The target is the CRISPR-associated endoribonuclease Cas2 from Endozoicomonadaceae.

Target sequence: MGTRDEMLAAYDVTNNKNRNKLVDQLKDLGLVPIQKSVMWGYLSKAEQSAVMRIYEELLEKTDRAFLIRANLTKQLNKFAGTVPTDIKEPQAYDIL

Starting nanobody, numbered sequentially along its chain: EVQLVESGGGLVQAGGSLRLSCVASGISVENHPFAWYRQPPGNERDWVATIIGDNTFYADSVKGRFTVSRDNAKNTLYLQMNSLEPEDTATYYCWDIENHIWGQGTLVTVSS

Co-folded model of the target and the binder:
Amino acid sequence: MGTRDEMLAAYDVTNNKNRNKLVDQLKDLGLVPIQKSVMWGYLSKAEQSAVMRIYEELLEKTDRAFLIRANLTKQLNKFAGTVPTDIKEPQAYDIL
Amino acid sequence: EVQLVESGGGLVQAGGSLRLSCVASGISVENHPFAWYRQPPGNERDWVATIIGDNTFYADSVKGRFTVSRDNAKNTLYLQMNSLEPEDTATYYCWDIENHIWGQGTLVTVSS
């Protein structure tokens, strides 16, 4: 069992059926959604290769996606947008 | 060796509340990423919630009703479930996102 790397997966997939299938397969590998079209988690080298094969299988010519190493767990003070409703621009400074 | 042990499941009436616990050993819950999943009877496992540091993420089906939290002193994760519906009936699992370790699960049954 190899070590797992912290990874961030992002995609722009137009076809709804393909996008839903992509999301399900990425979840099966251990990624979790963190925002629209962005999933994150820890993947072994074999699981990283599996993500790339899933991308190759499901993306159409106008789609795109990537998979990169992430350092999200060391950047927890760089998160924003915790609004619980569909309101908009903050009027005041957020202090983190 | 990392181990996760869920507890707190049971039978509850619709509209009720329940708090699940996941006690971790072999790893600290502080700043370590975890998720809650559930498996309804006869169905596939579904993602419920994730906690990464102070940031939490929820499936649309539970947003506003469920809250994930942790107690670092007890090395325990919690899932507070409010306004329970029969569709919430499932075995609930905590999941170590980094090590891909599952707990044993705890059954929640929500009756009408």

All structures here are computed, and every statement about binding is a prediction drawn from them rather than a measurement.

## Round 1: positions 58 and 97

The binder substitutions p.Tyr58Trp and p.Ile97Val are together predicted to be beneficial, and the variant becomes the incumbent. In CDR3, the shorter Val97 keeps contact with target Trp40 but leaves Val32; neither aromatic residue at 58 makes steady contact. The pose shifts, and a new hydrogen bond from binder Thr50 to the target's Pro33 backbone may explain the gain.

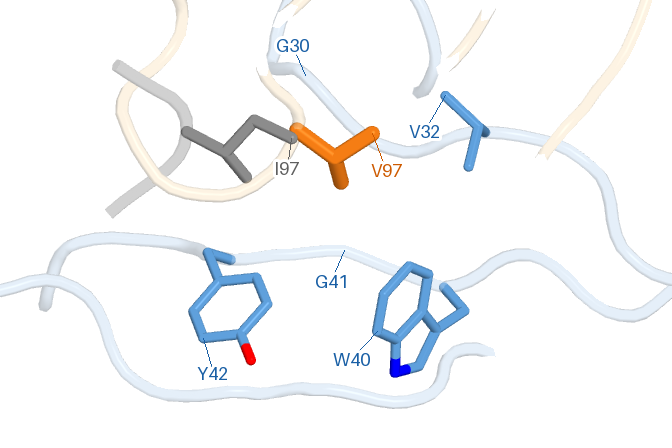
The p.Ile97Val site near target Val32 and Trp40, with the old side chain gray, the new one orange and target residues blue. Throughout, dashed lines are the polar contacts of just the one model drawn; the description keeps to bonds found in a majority of the models.

## Round 2: positions 30, 53 and 98

Adding p.Glu30Lys, p.Gly53Val and p.Glu98Arg is predicted to be beneficial, so all three are retained. Lys30 brings a complementary charge just within reach of target Glu89. Val53 supplies a side chain against target Thr73, and Arg98 adds a hydrogen bond to the existing contact with target Tyr42. In the shifted pose, binder Asp54 also pairs its backbone with that of target Thr85.

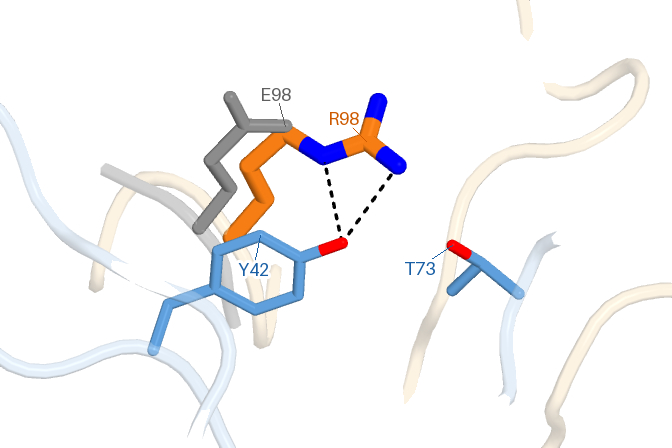
The p.Glu98Arg site with target Tyr42 and Thr73.

## Round 3: positions 53 and 56

The pair p.Val53Tyr and p.Thr56His is predicted to be strongly deleterious and is discarded. Tyr53 reaches target Leu76 as well as Thr73, but the pose moves and His56 loses threonine's hydrogen bonds to target Val83 and Thr85. The added packing apparently cannot compensate.

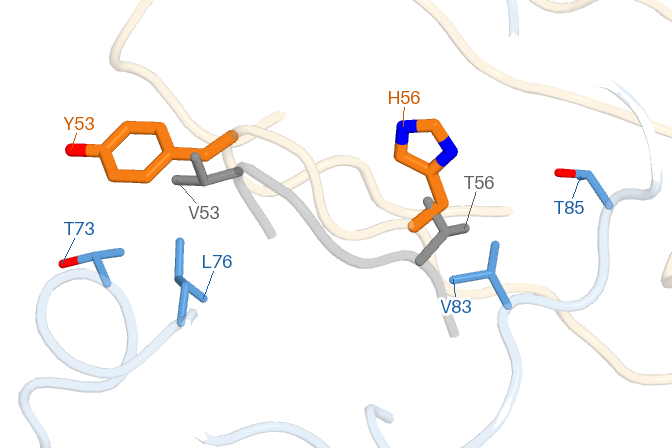
The p.Val53Tyr and p.Thr56His sites with target Thr73, Leu76, Val83 and Thr85.

## Round 4: positions 56 and 57

Combining p.Thr56Asp with p.Phe57Met is predicted to be strongly deleterious. Both CDR2 positions disengage as the binder shifts. The incumbent's Phe57 lies against target Ile34, Phe79 and Thr82, a largely nonpolar patch that may suit a rigid ring better than flexible methionine.

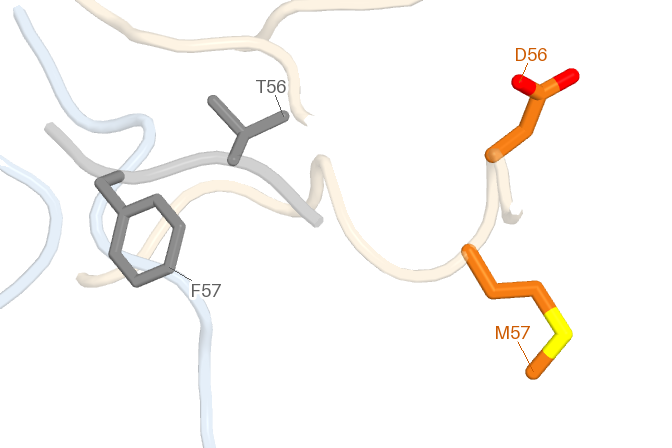
The p.Phe57Met and p.Thr56Asp sites, with the old binder laid onto the new pose.

## Round 5: positions 95 and 98

Together, p.Trp95Phe and p.Arg98Tyr are predicted to be beneficial, and both enter the incumbent. Phe95 settles against target Gly30 and Val32, which tryptophan only grazes. Tyr98 gives up the hydrogen bond to target Tyr42 but stays against its ring, while gaining packing and a backbone hydrogen bond with target Arg4. Removing a positive charge near that arginine may also help.

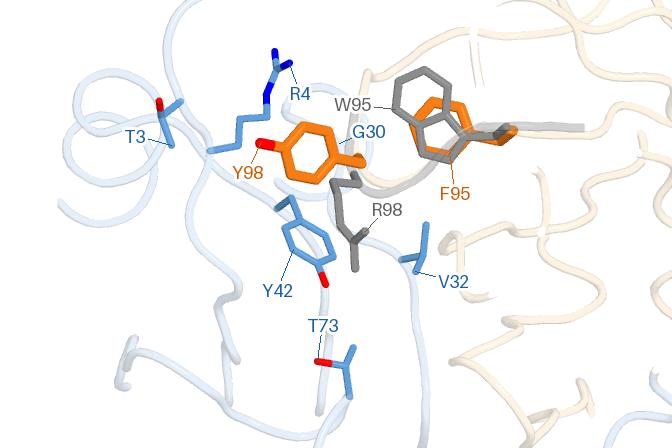
The p.Arg98Tyr and p.Trp95Phe sites with target Arg4, Gly30, Val32 and Tyr42.

## Round 6: positions 55 and 100

The incumbent stands, as p.Asn55Ile with p.His100Arg is predicted to be deleterious. Ile55 reaches target Leu76 but cannot reproduce asparagine's hydrogen bond to Thr82. Arg100 gains a salt bridge to target Glu47, yet replaces histidine's hydrogen bond to target Arg4 with a probably repulsive approach of like charges.

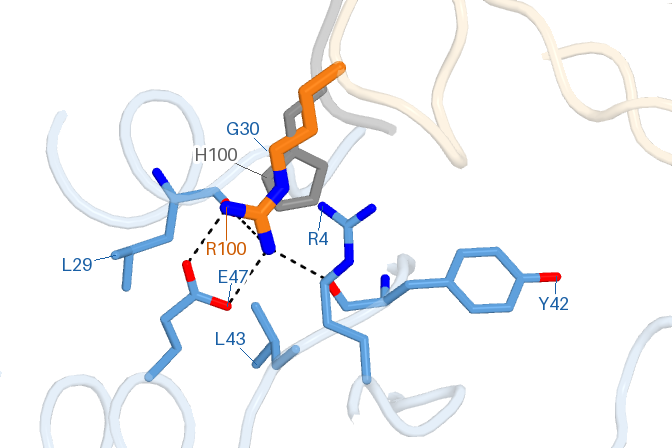
The p.His100Arg site with target Arg4, Leu29, Tyr42 and Glu47.

## Round 7: positions 53, 56 and 95

The set p.Val53Phe, p.Thr56Gln and p.Phe95Trp is predicted to be strongly deleterious. Each enlarges a side chain already in contact with the target, so crowding is plausible, but the variant has no reliable pose from which to confirm it.

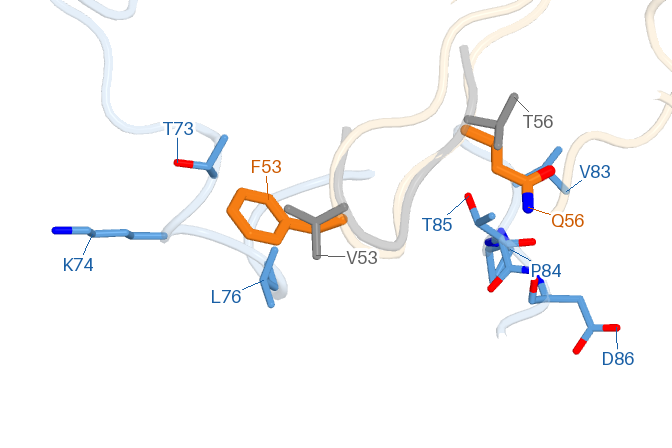
The p.Thr56Gln and p.Val53Phe sites, laid onto the incumbent's pose near target Thr73, Leu76, Val83 and Thr85.

## Round 8: positions 55 and 97

Introducing p.Asn55Trp and p.Val97Thr is predicted to be strongly deleterious. Trp55 spreads across target Leu76, Phe79, Ala80 and Pro84 but forfeits the hydrogen bonds to Thr82 and Thr85. Thr97, similar to valine in shape but polar, holds target Val32 while releasing Trp40 and Gly41. Either loss could be responsible.

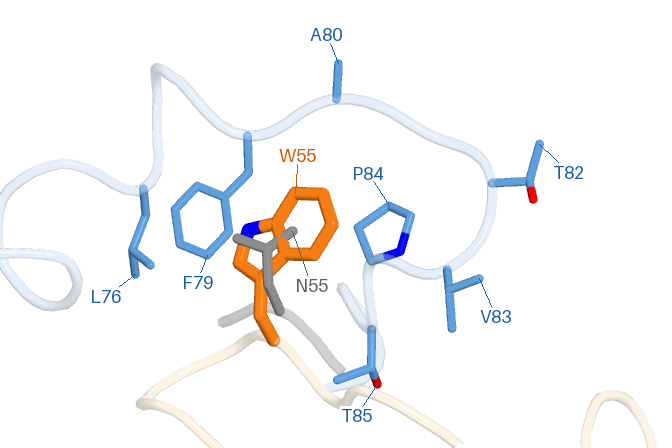
The p.Asn55Trp site with target Leu76, Phe79, Thr82 and Thr85.

## Round 9: positions 30, 56 and 98

Jointly, p.Lys30Gln, p.Thr56Glu and p.Tyr98His are predicted to be deleterious. Uncharged Gln30 loses the salt bridge that the incumbent's lysine now forms with target Glu89, and His98 keeps target Tyr42 but leaves Arg4. Glu56 loses the hydrogen bond to target Thr85 while preserving backbone pairing with Val83, which may limit the damage.

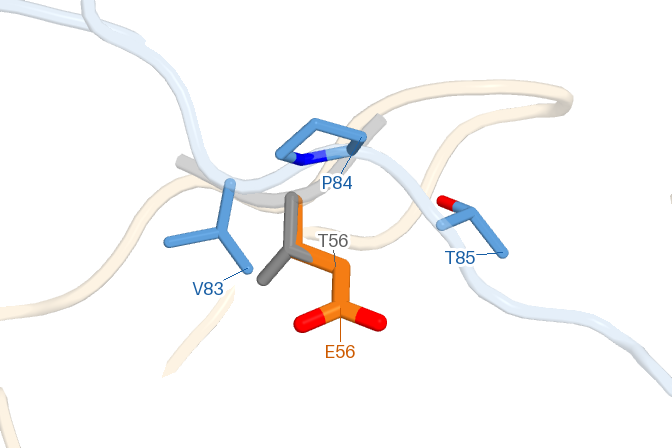
The p.Thr56Glu site with target Val83, Pro84 and Thr85.

## Round 10: positions 52, 55 and 56

The CDR2 substitutions p.Ile52Trp, p.Asn55Ile and p.Thr56Trp are predicted to be strongly deleterious in combination. Trp52 adds target Leu72 to its contacts with Trp40 and Thr73, but residues 55 and 56 now merely brush the target. Losing their hydrogen bonds to its Thr82–Thr85 loop probably outweighs the extra packing.

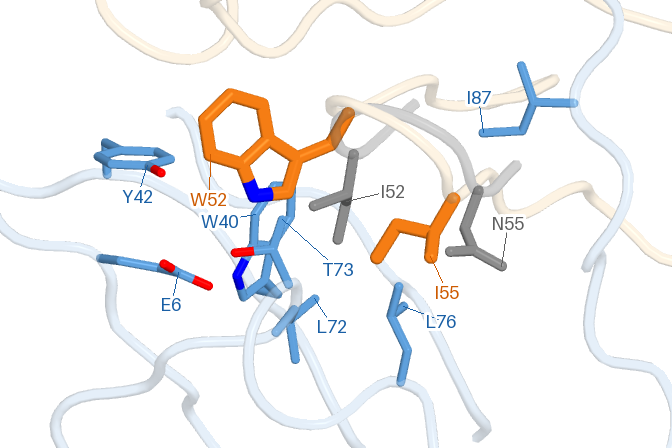
The p.Ile52Trp and p.Asn55Ile sites with target Trp40, Leu72, Thr73 and Leu76, the old binder laid onto the new pose.

## Round 11: positions 35, 54 and 100

For p.Ala35Met, p.Asp54Met and p.His100Leu, the predicted effect is strongly deleterious. No dependable pose emerges, leaving the cause uncertain. The incumbent's His100 hydrogen-bonds to target Arg4 and the backbones of Leu29 and Tyr42, a polar setting unlikely to suit leucine. Methionine may also be too large where binder Ala35 meets target Val32.

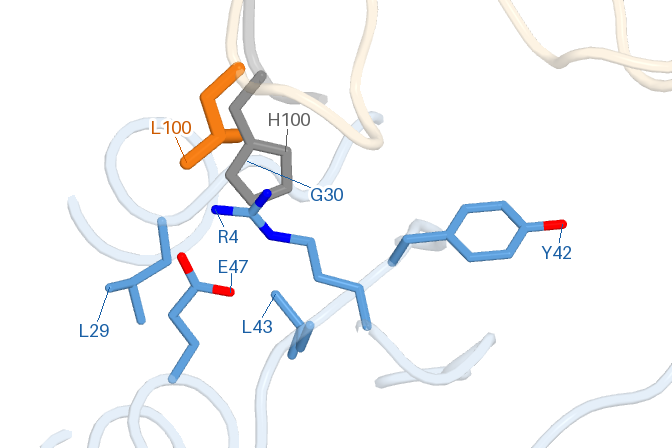
The p.His100Leu site, laid onto the incumbent's pose near target Arg4, Leu29 and Tyr42.

## Round 12: positions 95 and 99

In CDR3, p.Phe95Asn with p.Asn99Glu is predicted to be strongly deleterious. The variant cannot be placed with confidence, so its contacts offer no explanation. Removing the ring that covers target Gly30 and Val32 is a plausible cause, since binder Asn99 only skims target Arg4.

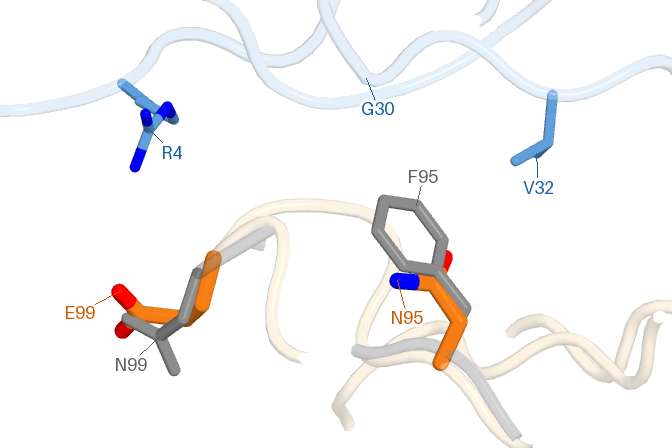
The p.Phe95Asn and p.Asn99Glu sites, laid onto the incumbent's pose near target Arg4, Gly30 and Val32.

## Round 13: positions 58 and 97

Pairing p.Trp58Ala with p.Val97Met is predicted to be strongly deleterious. The incumbent's Trp58 now rests against target Val83, a contact that alanine loses. The longer Met97 retains target Val32 and Trp40 but not Gly41. The pose also shifts, and binder Lys30 loses its salt bridge, suggesting disruption beyond the substituted sites.

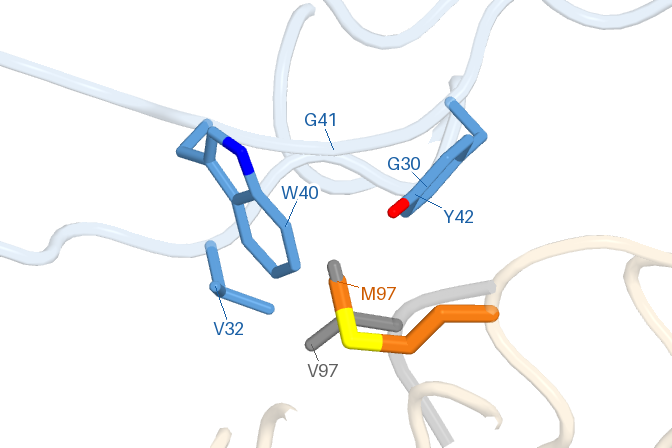
The p.Val97Met site with target Val32, Trp40 and Gly41.

## Round 14: positions 53 and 57

The combination of p.Val53Asn and p.Phe57His is predicted to be strongly deleterious. Without a trustworthy pose, the reason can only be inferred. Both substitutions add polarity where the incumbent uses hydrophobic side chains: Val53 against target Thr73 and Leu76, and Phe57 against the patch around target Phe79.

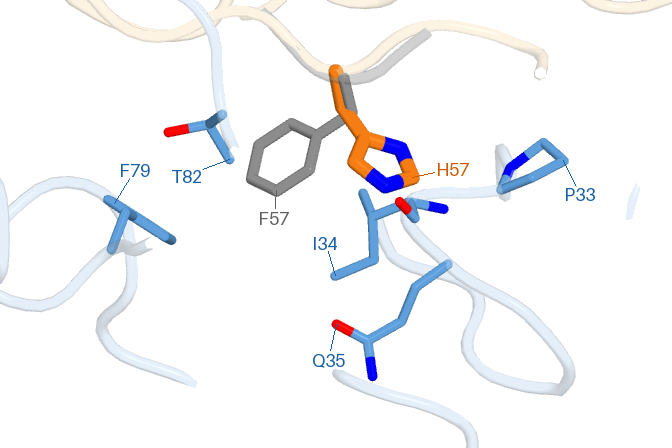
The p.Phe57His site, laid onto the incumbent's pose near target Ile34, Phe79 and Thr82.

## Round 15: positions 56 and 98

Applied together, p.Thr56Lys and p.Tyr98Trp are predicted to be strongly deleterious. The binder shifts, Lys56 makes no lasting contact, and Trp98 retains target Tyr42 without Arg4. Lost hydrogen bonds in both CDR2 and CDR3 probably contribute.

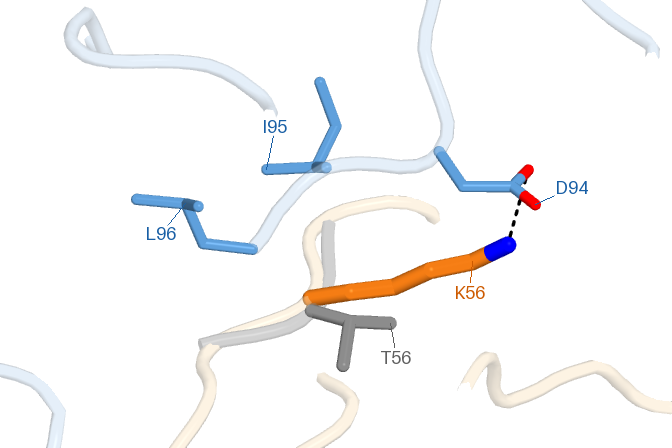
The p.Thr56Lys site with target Asp94, Ile95 and Leu96, the old binder laid onto the new pose.

## Round 16: positions 30, 52 and 95

The effect of p.Lys30Arg, p.Ile52Trp and p.Phe95Tyr is predicted to be strongly deleterious. Trp52 additionally reaches target Leu72 and Phe79, and Tyr95 hydrogen-bonds to the target's Gly30 backbone. However, Arg30 loses the salt bridge despite keeping its charge, and binder Thr50 leaves target Ile34 and Trp40. The larger side chains may displace their neighbors.

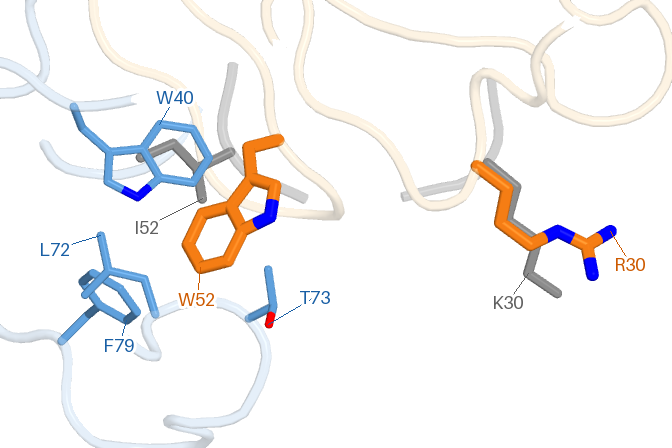
The p.Ile52Trp and p.Lys30Arg sites with target Trp40, Leu72, Thr73 and Phe79, the old binder laid onto the new pose.

## What the predictions favor

The best design is the incumbent from round 5, predicted to bind far better than the starting nanobody. It carries p.Glu30Lys, p.Gly53Val, p.Tyr58Trp, p.Trp95Phe, p.Ile97Val and p.Glu98Tyr.

Final sequence: EVQLVESGGGLVQAGGSLRLSCVASGISVKNHPFAWYRQPPGNERDWVATIIVDNTFWADSVKGRFTVSRDNAKNTLYLQMNSLEPEDTATYYCFDVYNHIWGQGTLVTVSS

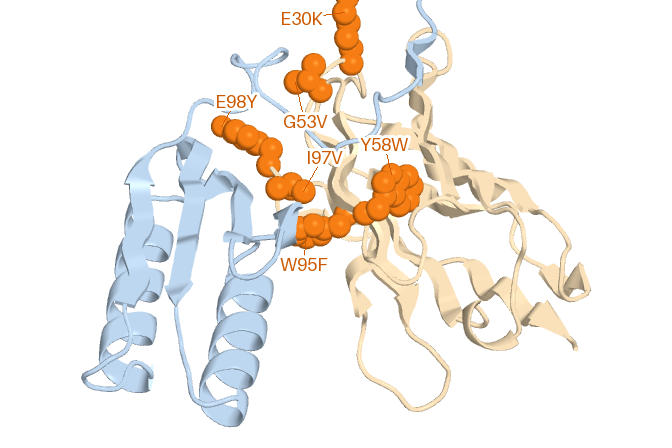
The final complex, with the target pale blue, the binder pale orange and side chains that differ from the start as orange spheres.

No substitution is tested alone, so individual preferences remain inferences. Against the target surface around Val32, Ile34 and Trp40, the predictions favor closely fitting hydrophobic binder residues: Ala35, Ile52, Phe57, Phe95 and Val97. Binder Val53 and Trp58 extend this packing to target Leu76 and Val83.

The target's Thr82–Thr85 loop appears best served by the binder's small, polar Asn55 and Thr56; every variant replacing either is predicted to be deleterious. Near target Arg4 and Tyr42, the favored binder residues are aromatic Tyr98 and hydrogen-bonding His100, while binder Lys30 complements target Glu89.

The predictions disfavor trading CDR2 hydrogen bonds for bulk, introducing polar groups at the hydrophobic contacts, and placing positive charge beside target Arg4.